# Fitting an antibody to a mixed surface on peptidase inhibitor I78

A surface that mixes grease with charge poses an awkward problem. Nonpolar side chains favor burial, while nearby carboxylates and backbone groups need partners to replace any water they lose. The site considered here, on peptidase inhibitor I78 from Erythrobacteraceae, combined aromatic and aliphatic side chains with an acidic helix. The binder was an antibody Fv.

Target sequence, possibly a single domain: MRIPILTSLALPLAACAGNAEPAETPADRMRQLTGGMCDADAVQNYLGRQANDEIGEEIVEKSGATILRWGPPYSNWTMDYRSNRVNVRYDAAMTITEITCG

Starting heavy and light variable domains: VH: EVQLVESGGGLVQPGGSLRLSCAASGFTLSDYFMHWVRQAPGKGLEWVASINGYTGITSYADSVKGRFTISADTSKNTAYLQMNSLRAEDTAVYYCARGRQFLGTLDSDGGEDEYWGQGTLVTVSS VL: DIQMTQSPSSLSASVGDRVTITCRASQSVVYGLAWYQQKPGKAPKLLIYSDSNLQSGVPSRFSGSRSGTDFTLTISSLQPEDFATYYCQQQGLLRLGTFGQGTKVEIK

The predicted pose of the binder on its target:
Amino acid sequence: MRIPILTSLALPLAACAGNAEPAETPADRMRQLTGGMCDADAVQNYLGRQANDEIGEEIVEKSGATILRWGPPYSNWTMDYRSNRVNVRYDAAMTITEITCG
Amino acid sequence: EVQLVESGGGLVQPGGSLRLSCAASGFTLSDYFMHWVRQAPGKGLEWVASINGYTGITSYADSVKGRFTISADTSKNTAYLQMNSLRAEDTAVYYCARGRQFLGTLDSDGGEDEYWGQGTLVTVSS
Amino acid sequence: DIQMTQSPSSLSASVGDRVTITCRASQSVVYGLAWYQQKPGKAPKLLIYSDSNLQSGVPSRFSGSRSGTDFTLTISSLQPEDFATYYCQQQGLLRLGTFGQGTKVEIK
Repeated sequence: MRIPILTSLALPLAACAGNAEPAETPADRMRQLTGGMCDADAVQNYLGRQANDEIGEEIVEKSGATILRWGPPYSNWTMDYRSNRVNVRYDAAMTITEITCG
Repeated sequence: EVQLVESGGGLVQPGGSLRLSCAASGFTLSDYFMHWVRQAPGKGLEWVASINGYTGITSYADSVKGRFTISADTSKNTAYLQMNSLRAEDTAVYYCARGRQFLGTLDSDGGEDEYWGQGTLVTVSS
Repeated sequence: DIQMTQSPSSLSASVGDRVTITCRASQSVVYGLAWYQQKPGKAPKLLIYSDSNLQSGVPSRFSGSRSGTDFTLTISSLQPEDFATYYCQQQGLLRLGTFGQGTKVEIK
């Protein structure tokens, strides 16, 4: 991409003014606008965390999904694919072991 | 055969207590989430409480928090609902239900497994 | 808690009719939505889980869908055994949401 990044960054010329809120990436804004295309790469930092309803809500928000499906150990999911769904598998200690989209 | 049999319902005065039992057979209770759901006469379904059969972690509806306690005895393969400080609005048929499998099997065929007991009636009346 | 509001509260229909029942959530439902059927004196029976998946043994005339916080159960061609009350419920891992207040489907 040529210098269209400079045009997208031109608005924060006041960056020399100091405090700015952390900016969302353009991909994050697009996920919000499109109503939830799941990006599992954005939530791999949740591997190893304890599964609960609050963590699941965070994973949905940060993955850009609109729905979460929990997967207990050794269970099978349905064969359907949903681009707006994040799948979160956990083990018997309720530790998150896998995060995928579909 | 998976079966859930509720018992312990009856007539009780306001402010009284009852303990409901849900005897499970055909499966190991500690492999599943277990739920209590109630239905007042002529009314809809209301979730009451849930327990993770393996970890013992519980969750409650706001309407019963502080008054009801769900528990499980894995040695008896039985879930319980201890109901204290009963009120007239607690009058209902109480169902136990086996929820999703916490410890999976190769034959997990619905994610949201669905076995319900027959229900036990609790009447809170003077 | 997330509130689930069903509409209509009741309806009359004939065998063969297409029936649509809706459920509106008061806020986002992130764990999927289930639909239950209940006949008088019986425990509820699960029809649909995770918005649109048919439970094993449920006829294909039942379908579910979501649009935002609006959820729909459709019976494509009503059969005599389908006259019942239908409930929606938000699901969770450790926490369950409330049921909708129910929709009674009666014979016209």

All structures, and all gains, losses and ties, were computed rather than measured. Antibody residues carry H: or L: for the heavy or light chain and are numbered sequentially along each. Unprefixed residues belong to the target.

At the start, H:Phe102 rested against Tyr90, Ala92 and Met94, while L:Leu93 lay against Ala51, Trp70, Tyr90 and Met94. L:Arg95 paired with Glu54 and Glu57, and the backbone of L:Val30 hydrogen bonded to that of Leu68. A script chose the swaps, and each variant was made from and compared with the best so far, called the working design.

## 1. H:Ser108 to Thr

Swapping H:Ser108 to Thr in CDR-H3 made no real difference to the score. Serine had only grazed Asn76, and threonine grazed Asn76 and Thr78. The added methyl group apparently found little to bury, and the starting sequence remained the working design.

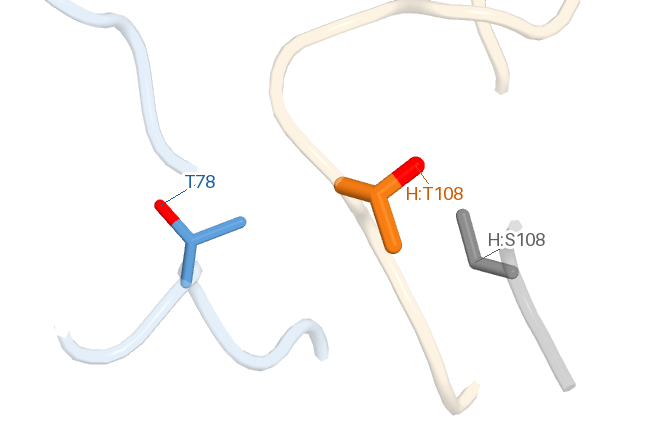
H:Ser108 to Thr near Thr78, with the old binder overlaid on the new pose, the old side chain gray, the new one orange and target residues blue. These views use one predicted model apiece and draw its polar contacts as dashes; the text follows the consensus of the predictions, so the two can differ.

## 2. L:Gly32 to Ala and L:Gly92 to Ser

The variant combining L:Gly32 to Ala with L:Gly92 to Ser underperformed in silico. These glycines, in CDR-L1 and CDR-L3, had lightly touched Ile67 and Asp53, respectively. No reliable pose emerged afterward, so contacts could not explain the loss. Glycine permits tight spaces and unusual backbone angles, and either site might have needed that freedom. Both glycines stayed.

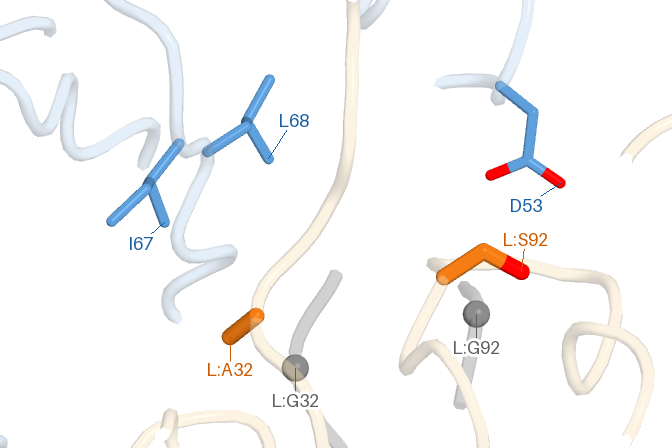
L:Gly92 to Ser and L:Gly32 to Ala, shown with Asp53, Ile67 and Leu68.

## 3. H:Asn52 to Val and H:Leu103 to Tyr

Together, H:Asn52 to Val and H:Leu103 to Tyr were superior by the score. In CDR-H2, valine settled against Met94, which asparagine had hardly reached. In CDR-H3, tyrosine kept leucine's contact with Ala92 and extended to Pro73 and Tyr74. L:Leu94 also met Met94, while H:Thr55 left it.

Both swaps made chemical sense, since methionine suits a nonpolar neighbor and aromatic rings sit well against proline. Their separate contributions were unknown, and both entered the working design.

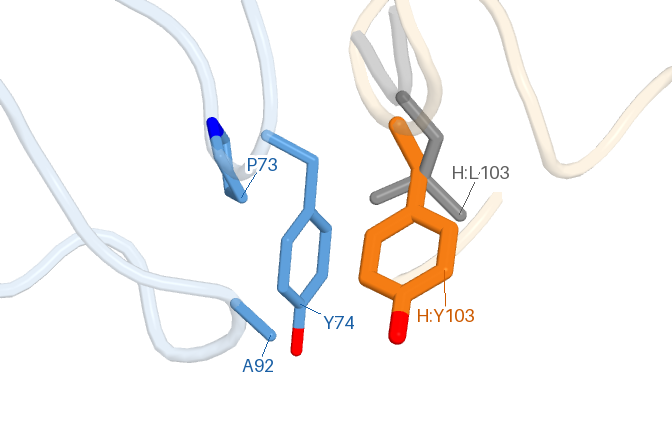
H:Leu103 to Tyr beside Pro73, Tyr74 and Ala92, with the old binder overlaid on the new pose.

## 4. H:Tyr103 to Ile, H:Gly104 to Pro and H:Ser108 to Gly

Changing H:Tyr103 to Ile, H:Gly104 to Pro and H:Ser108 to Gly left the score about level. Isoleucine gave up tyrosine's contacts, but proline pressed against Pro73, Tyr74 and Ser75, which glycine had only skimmed. H:Gly108 made no lasting contact, the pose shifted, and L:Val30 lost Glu57. Packing gained at one CDR-H3 position may have offset packing lost next door. None of the swaps was kept.

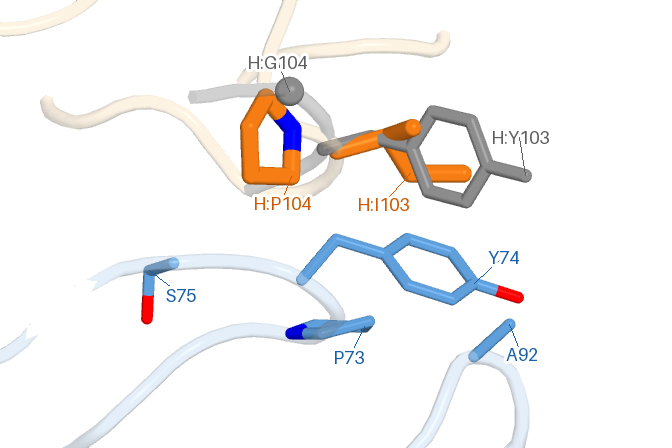
H:Gly104 to Pro and H:Tyr103 to Ile, with Pro73, Tyr74, Ser75 and Ala92.

## 5. L:Val29 to Ala, L:Tyr31 to Trp and L:Arg95 to Tyr

A variant carrying L:Val29 to Ala, L:Tyr31 to Trp and L:Arg95 to Tyr was inferior by the score. Position 29 stayed marginal. Tryptophan lost tyrosine's hydrogen bonds to the Asp53 and Glu57 backbone and its packing on Trp70, though it reached Val60 and formed a backbone bond with Leu68. L:Tyr95 still touched Asp53 but could not replace arginine's salt bridges to Asp53 and Glu57.

Elsewhere, L:Arg66 bonded to the Thr66 backbone and L:Leu94 left Met94. Lost charge pairing was one plausible cause among several, and the variant was dropped.

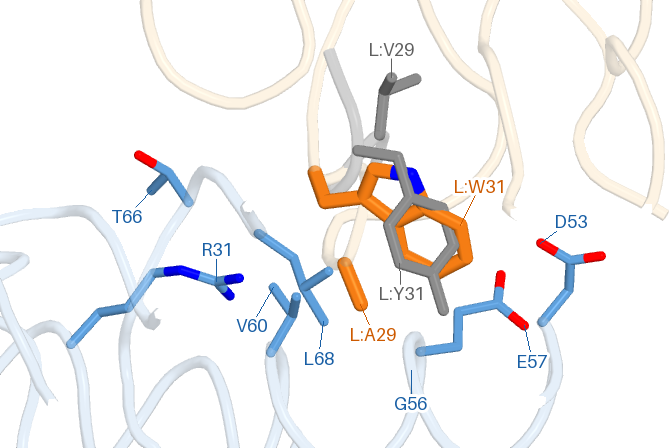
L:Tyr31 to Trp and L:Val29 to Ala, with target residues including Asp53, Glu57, Val60 and Leu68.

## 6. H:Gly104 to Ile, L:Ser28 to Gln and L:Leu94 to Ile

With H:Gly104 to Ile, L:Ser28 to Gln and L:Leu94 to Ile, the antibody outperformed the working design in silico. H:Ile104 packed against Pro72 and Ser75, where glycine had offered little. L:Gln28, longer than the serine that had brushed Asp28, hydrogen bonded to the Thr66 backbone. L:Ile94 preserved leucine's packing on Asn52 and Met94 and its backbone bond to Asp53.

The new contacts may have outweighed the loss of the salt bridge between L:Arg95 and Asp53. All three swaps were carried forward.

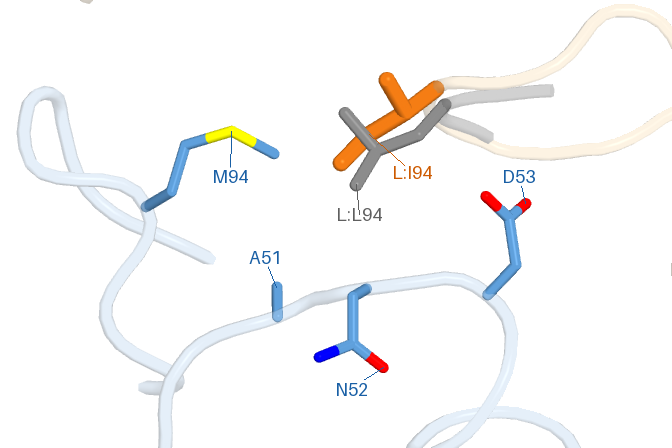
L:Leu94 to Ile among Ala51, Asn52, Asp53 and Met94.

## 7. H:Tyr54 to Phe and H:Phe102 to Tyr

The score was essentially unchanged by H:Tyr54 to Phe plus H:Phe102 to Tyr. Position 54 lost its contact with Ala92, and position 102 loosened its fit against Tyr90, Ala92 and Met94. H:Tyr103 also left Tyr74, and L:Arg95 left Glu54. These thinner contacts did not explain the tie, and the working design stood.

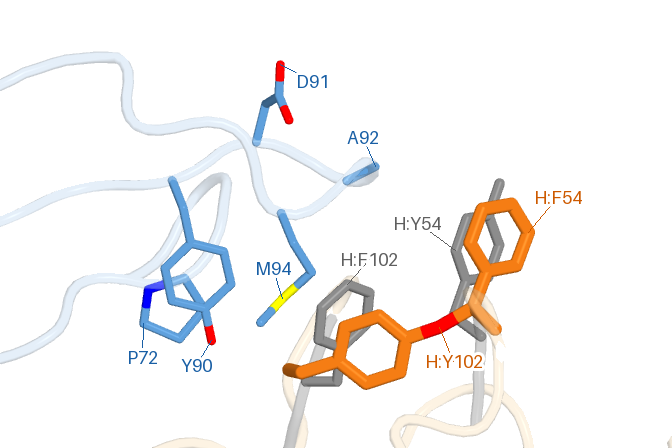
H:Phe102 to Tyr and H:Tyr54 to Phe near Pro72, Tyr90, Asp91, Ala92 and Met94.

## 8. L:Arg95 to Glu

On its own, L:Arg95 to Glu underperformed in silico. The backbone bond and packing with Asp53 survived, but the salt bridges to Glu54 and Glu57 vanished, and the new carboxylate sat close to that of Asp53. Trading attraction for repulsion beside an acidic helix was the likely cost. Arginine was retained.

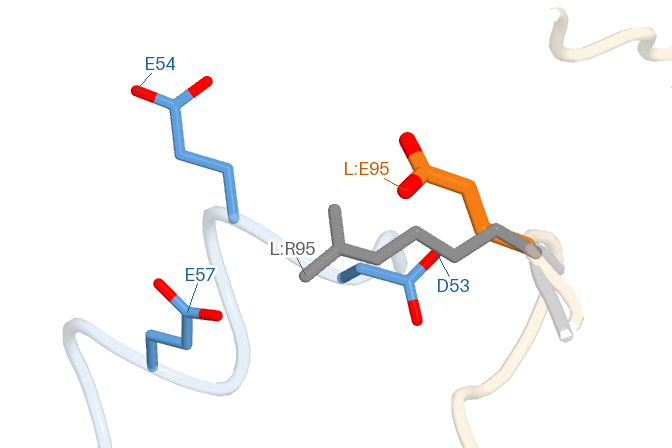
L:Arg95 to Glu facing Asp53, Glu54 and Glu57.

## 9. L:Gly92 to Tyr

Despite its bulk, L:Gly92 to Tyr scored about the same as the working design. The ring packed against Asp53, which glycine had scarcely touched, while L:Arg95 lost its own packing there and its bridge to Glu54. One contact seemed to replace another, and the swap was not adopted. This tolerance hinted that L:Ala32 had been the trouble in variant 2, though that swap was never tested alone.

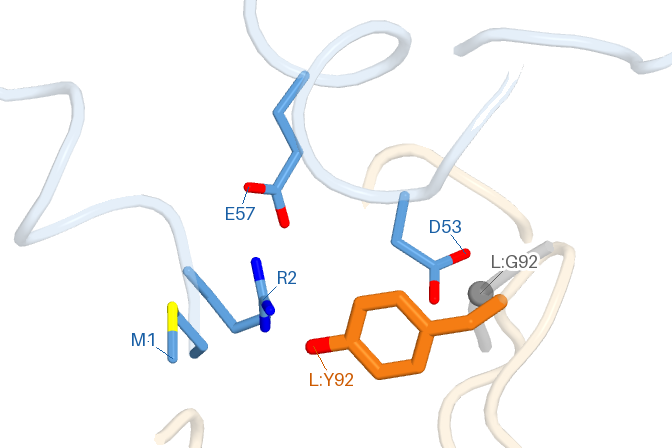
L:Gly92 to Tyr, shown with Met1, Arg2, Asp53 and Glu57.

## 10. H:Phe33 to Thr and L:Val30 to Thr

Pairing H:Phe33 to Thr with L:Val30 to Thr proved far inferior by the score. In CDR-H1, the small threonine lost phenylalanine's contact with Met94. L:Thr30 kept valine's contacts with Val60 and the Leu68 backbone and added Glu57. H:Thr55 reached Met94 and H:Ile104 reached Tyr74, while L:Arg95 lost Glu54.

Removing the ring could have left a gap, or placing a hydroxyl beside Val60 could have been costly. The variant did not separate these possibilities and was discarded.

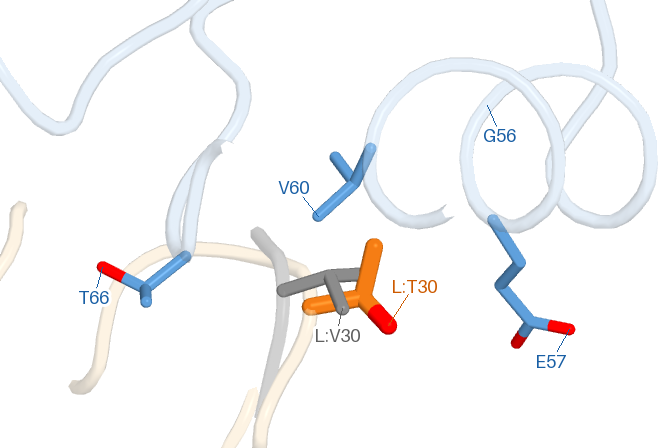
L:Val30 to Thr near Gly56, Glu57, Val60 and Thr66, with the old binder overlaid on the new pose.

## 11. L:Leu93 to Lys

The single swap L:Leu93 to Lys underperformed badly in silico. Leucine had nestled among Ala51, Asn52, Trp70, Tyr90 and Met94, with its backbone bonded to Asp53. Lysine merely lay against Asp53. The pose moved, pulling H:Phe33 and H:Val52 off Met94 and H:Tyr54 off Ala92.

A charged amine is expensive to bury in such a nonpolar hollow, and losing this anchor apparently unsettled both chains. Leucine stayed.

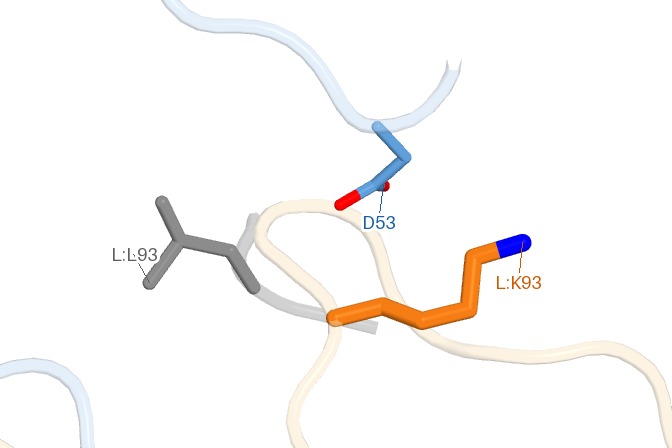
L:Leu93 to Lys beside Asp53, with the old binder overlaid on the new pose.

## 12. H:Phe33 to Trp, H:Arg100 to Ser and L:Val30 to Met

The combination of H:Phe33 to Trp, H:Arg100 to Ser and L:Val30 to Met was much inferior by the score. The original residues had packed on Met94, bonded to the Trp70 backbone, and engaged Val60 and Leu68, respectively. The variant had no trustworthy pose, so crowding by the larger side chains and loss of arginine's hydrogen bond remained guesses. It was set aside.

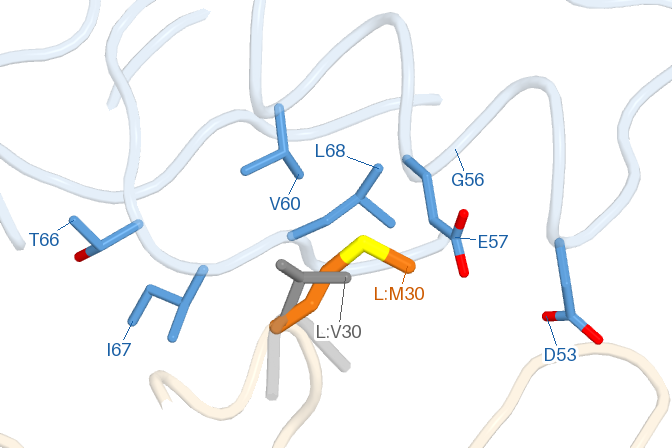
L:Val30 to Met, with target residues including Glu57, Val60, Ile67 and Leu68.

## 13. H:Ile104 to Tyr and L:Arg95 to His

Introducing H:Ile104 to Tyr alongside L:Arg95 to His gave a variant that underperformed in silico. Tyrosine exchanged isoleucine's contacts with Pro72 and Ser75 for Tyr74. Histidine, shorter than arginine and mostly neutral, held on to Asp53 but formed no bridges to Glu54 or Glu57. This fitted the earlier losses at position 95, although the heavy-chain swap could have contributed. Neither was kept.

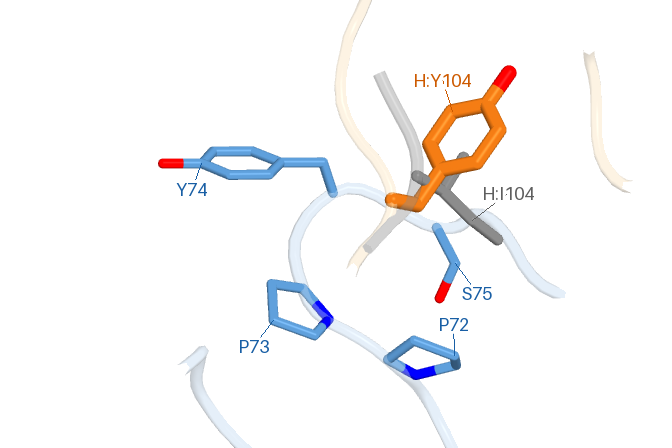
H:Ile104 to Tyr beside Pro72, Pro73, Tyr74 and Ser75.

## 14. L:Gln28 to Ser

The reversion L:Gln28 to Ser was inferior by the score. Serine lost the hydrogen bond to the Thr66 backbone and found no steady replacement, while H:Phe33 slipped off Met94. This isolated the value of one swap from variant 6, probably a matter of reach, and glutamine remained.

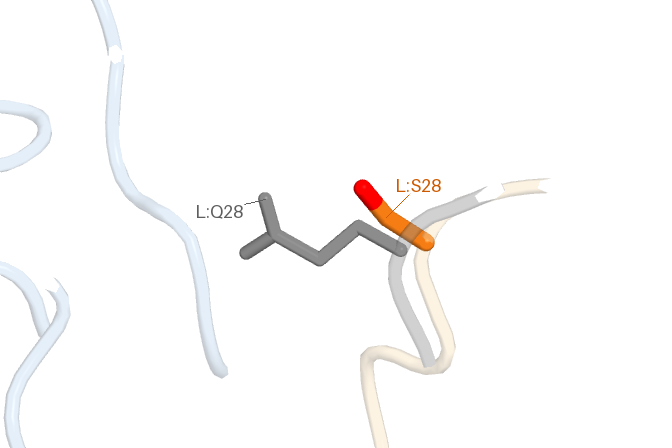
L:Gln28 to Ser, with the old binder overlaid on the new pose and no target residue near enough to draw.

## 15. H:Thr105 to Ser and L:Tyr31 to Leu

The variant with H:Thr105 to Ser and L:Tyr31 to Leu outperformed the working design in silico. Serine lightly touched Trp70, Pro72 and their neighbors, where threonine had made no steady contact. Leucine surrendered tyrosine's hydrogen bonds and packing along the helix, keeping only Leu68 and Trp70.

The pose shifted, bringing H:Asp107 against Arg69 and moving a salt bridge of L:Arg95 from Glu54 to Asp53. H:Tyr103 left Ala92, and H:Ile104 left Pro72. The contacts did not clearly explain the gain, though smaller side chains may have let the antibody seat better. Both swaps joined the working design.

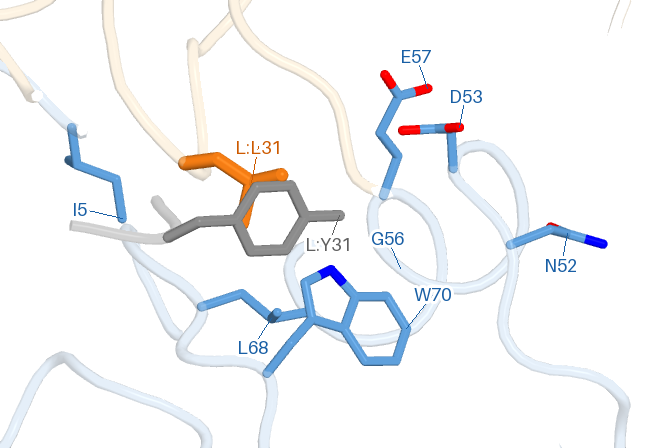
L:Tyr31 to Leu, with target residues including Asp53, Glu57, Leu68 and Trp70.

## 16. H:Ile57 to Val

Trimming H:Ile57 to Val in CDR-H2 was inferior by the score. Isoleucine had packed against Gln50 and Met94, whereas valine only brushed Met94. The pose shifted and H:Thr55 lost Ala93. One carbon less seemed enough to loosen this edge, so isoleucine was retained.

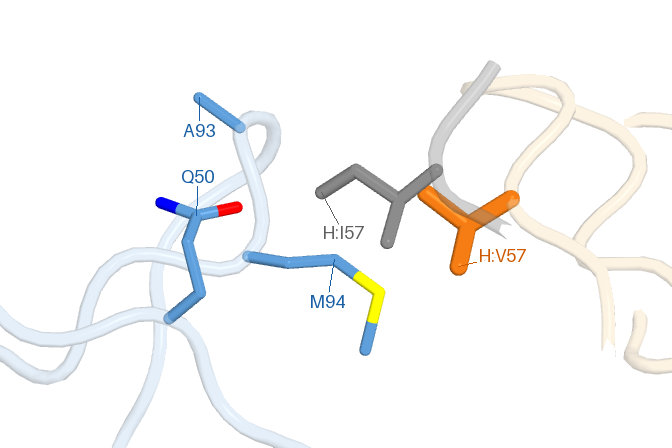
H:Ile57 to Val near Gln50, Ala93 and Met94.

## 17. L:Val30 to Ile

Extending L:Val30 to Ile produced a variant superior by the score. Isoleucine preserved the Leu68 backbone bond and Val60 packing, and added Glu57 as the pose adjusted. Threonine had reached the same residues in variant 10, so the advantage may have lain in a fuller, wholly nonpolar fit against the helix. The swap was carried forward.

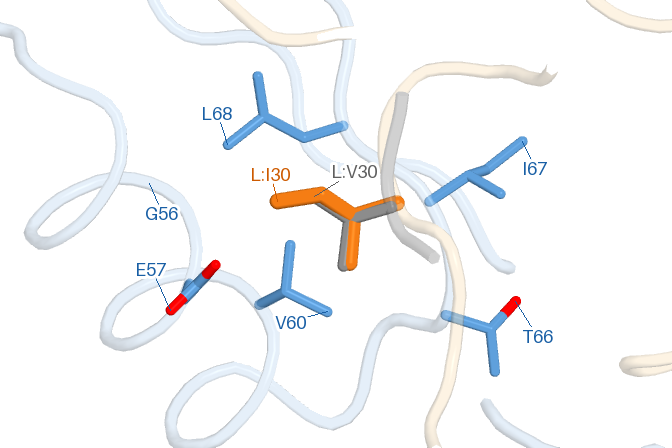
L:Val30 to Ile among Gly56, Glu57, Val60, Thr66, Ile67 and Leu68.

## 18. L:Ile94 to Arg

In silico, L:Ile94 to Arg underperformed by a wide margin. Arginine kept the contacts with Asn52, Asp53 and Met94 and added hydrogen bonds to Gln50 and the Ala51 backbone. However, the pose shifted, separating H:Val52 from Met94, H:Thr55 from Ala93 and H:Ile57 from Gln50. The long, charged side chain appeared to win its bonds at the expense of CDR-H2 packing, and it was not kept.

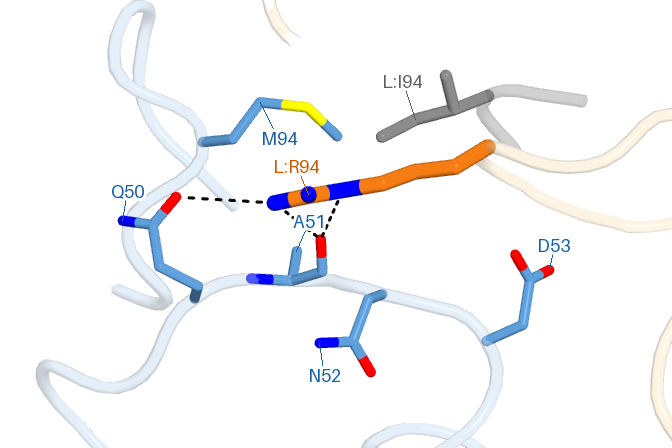
L:Ile94 to Arg beside Gln50, Ala51, Asn52, Asp53 and Met94.

## The resulting design

Variant 17 was the best overall, far superior to the start by the score and with a confidently predicted interface. Its changes were H:Val52, H:Tyr103, H:Ile104, H:Ser105, L:Gln28, L:Ile30, L:Leu31 and L:Ile94.

Final sequences: VH: EVQLVESGGGLVQPGGSLRLSCAASGFTLSDYFMHWVRQAPGKGLEWVASIVGYTGITSYADSVKGRFTISADTSKNTAYLQMNSLRAEDTAVYYCARGRQFYISLDSDGGEDEYWGQGTLVTVSS VL: DIQMTQSPSSLSASVGDRVTITCRASQQVILGLAWYQQKPGKAPKLLIYSDSNLQSGVPSRFSGSRSGTDFTLTISSLQPEDFATYYCQQQGLIRLGTFGQGTKVEIK

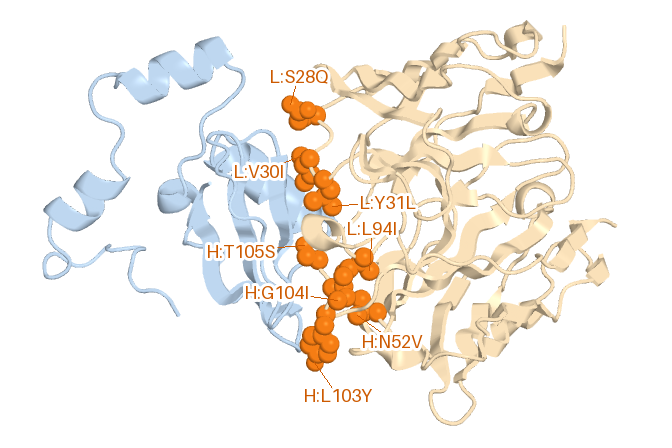
The whole final complex, with the target pale blue, the binder pale orange and side chains that differ from the start as orange spheres.

## What this target wants

The predictions favored nonpolar cover around Trp70, Tyr90 and Met94. L:Leu93 was the clearest anchor, surrounded by L:Ile94, H:Val52, H:Ile57 and H:Phe102. Along the helix and neighboring strand, they favored aliphatic L:Ile30 and L:Leu31, while H:Tyr103 covered Pro73 and Tyr74. Leucine at 31 and tyrosine at 103 were supported only in combination with other swaps.

The favored polar groups were specifically placed: positive L:Arg95 beside Asp53 and Glu57, and long L:Gln28 near Thr66. Backbone bonds tied L:Ile30 to Leu68 and light-chain positions 93 to 95 to Asp53.

The predictions argued against positive charge at L:93 or L:94, an acid at L:95, and shortening H:Ile57 or L:Gln28. Replacing H:Phe33 or L:Gly32 also looked risky, though neither was changed alone. Extra hydrogen bonds were not favored when they came at the cost of the packing around Met94.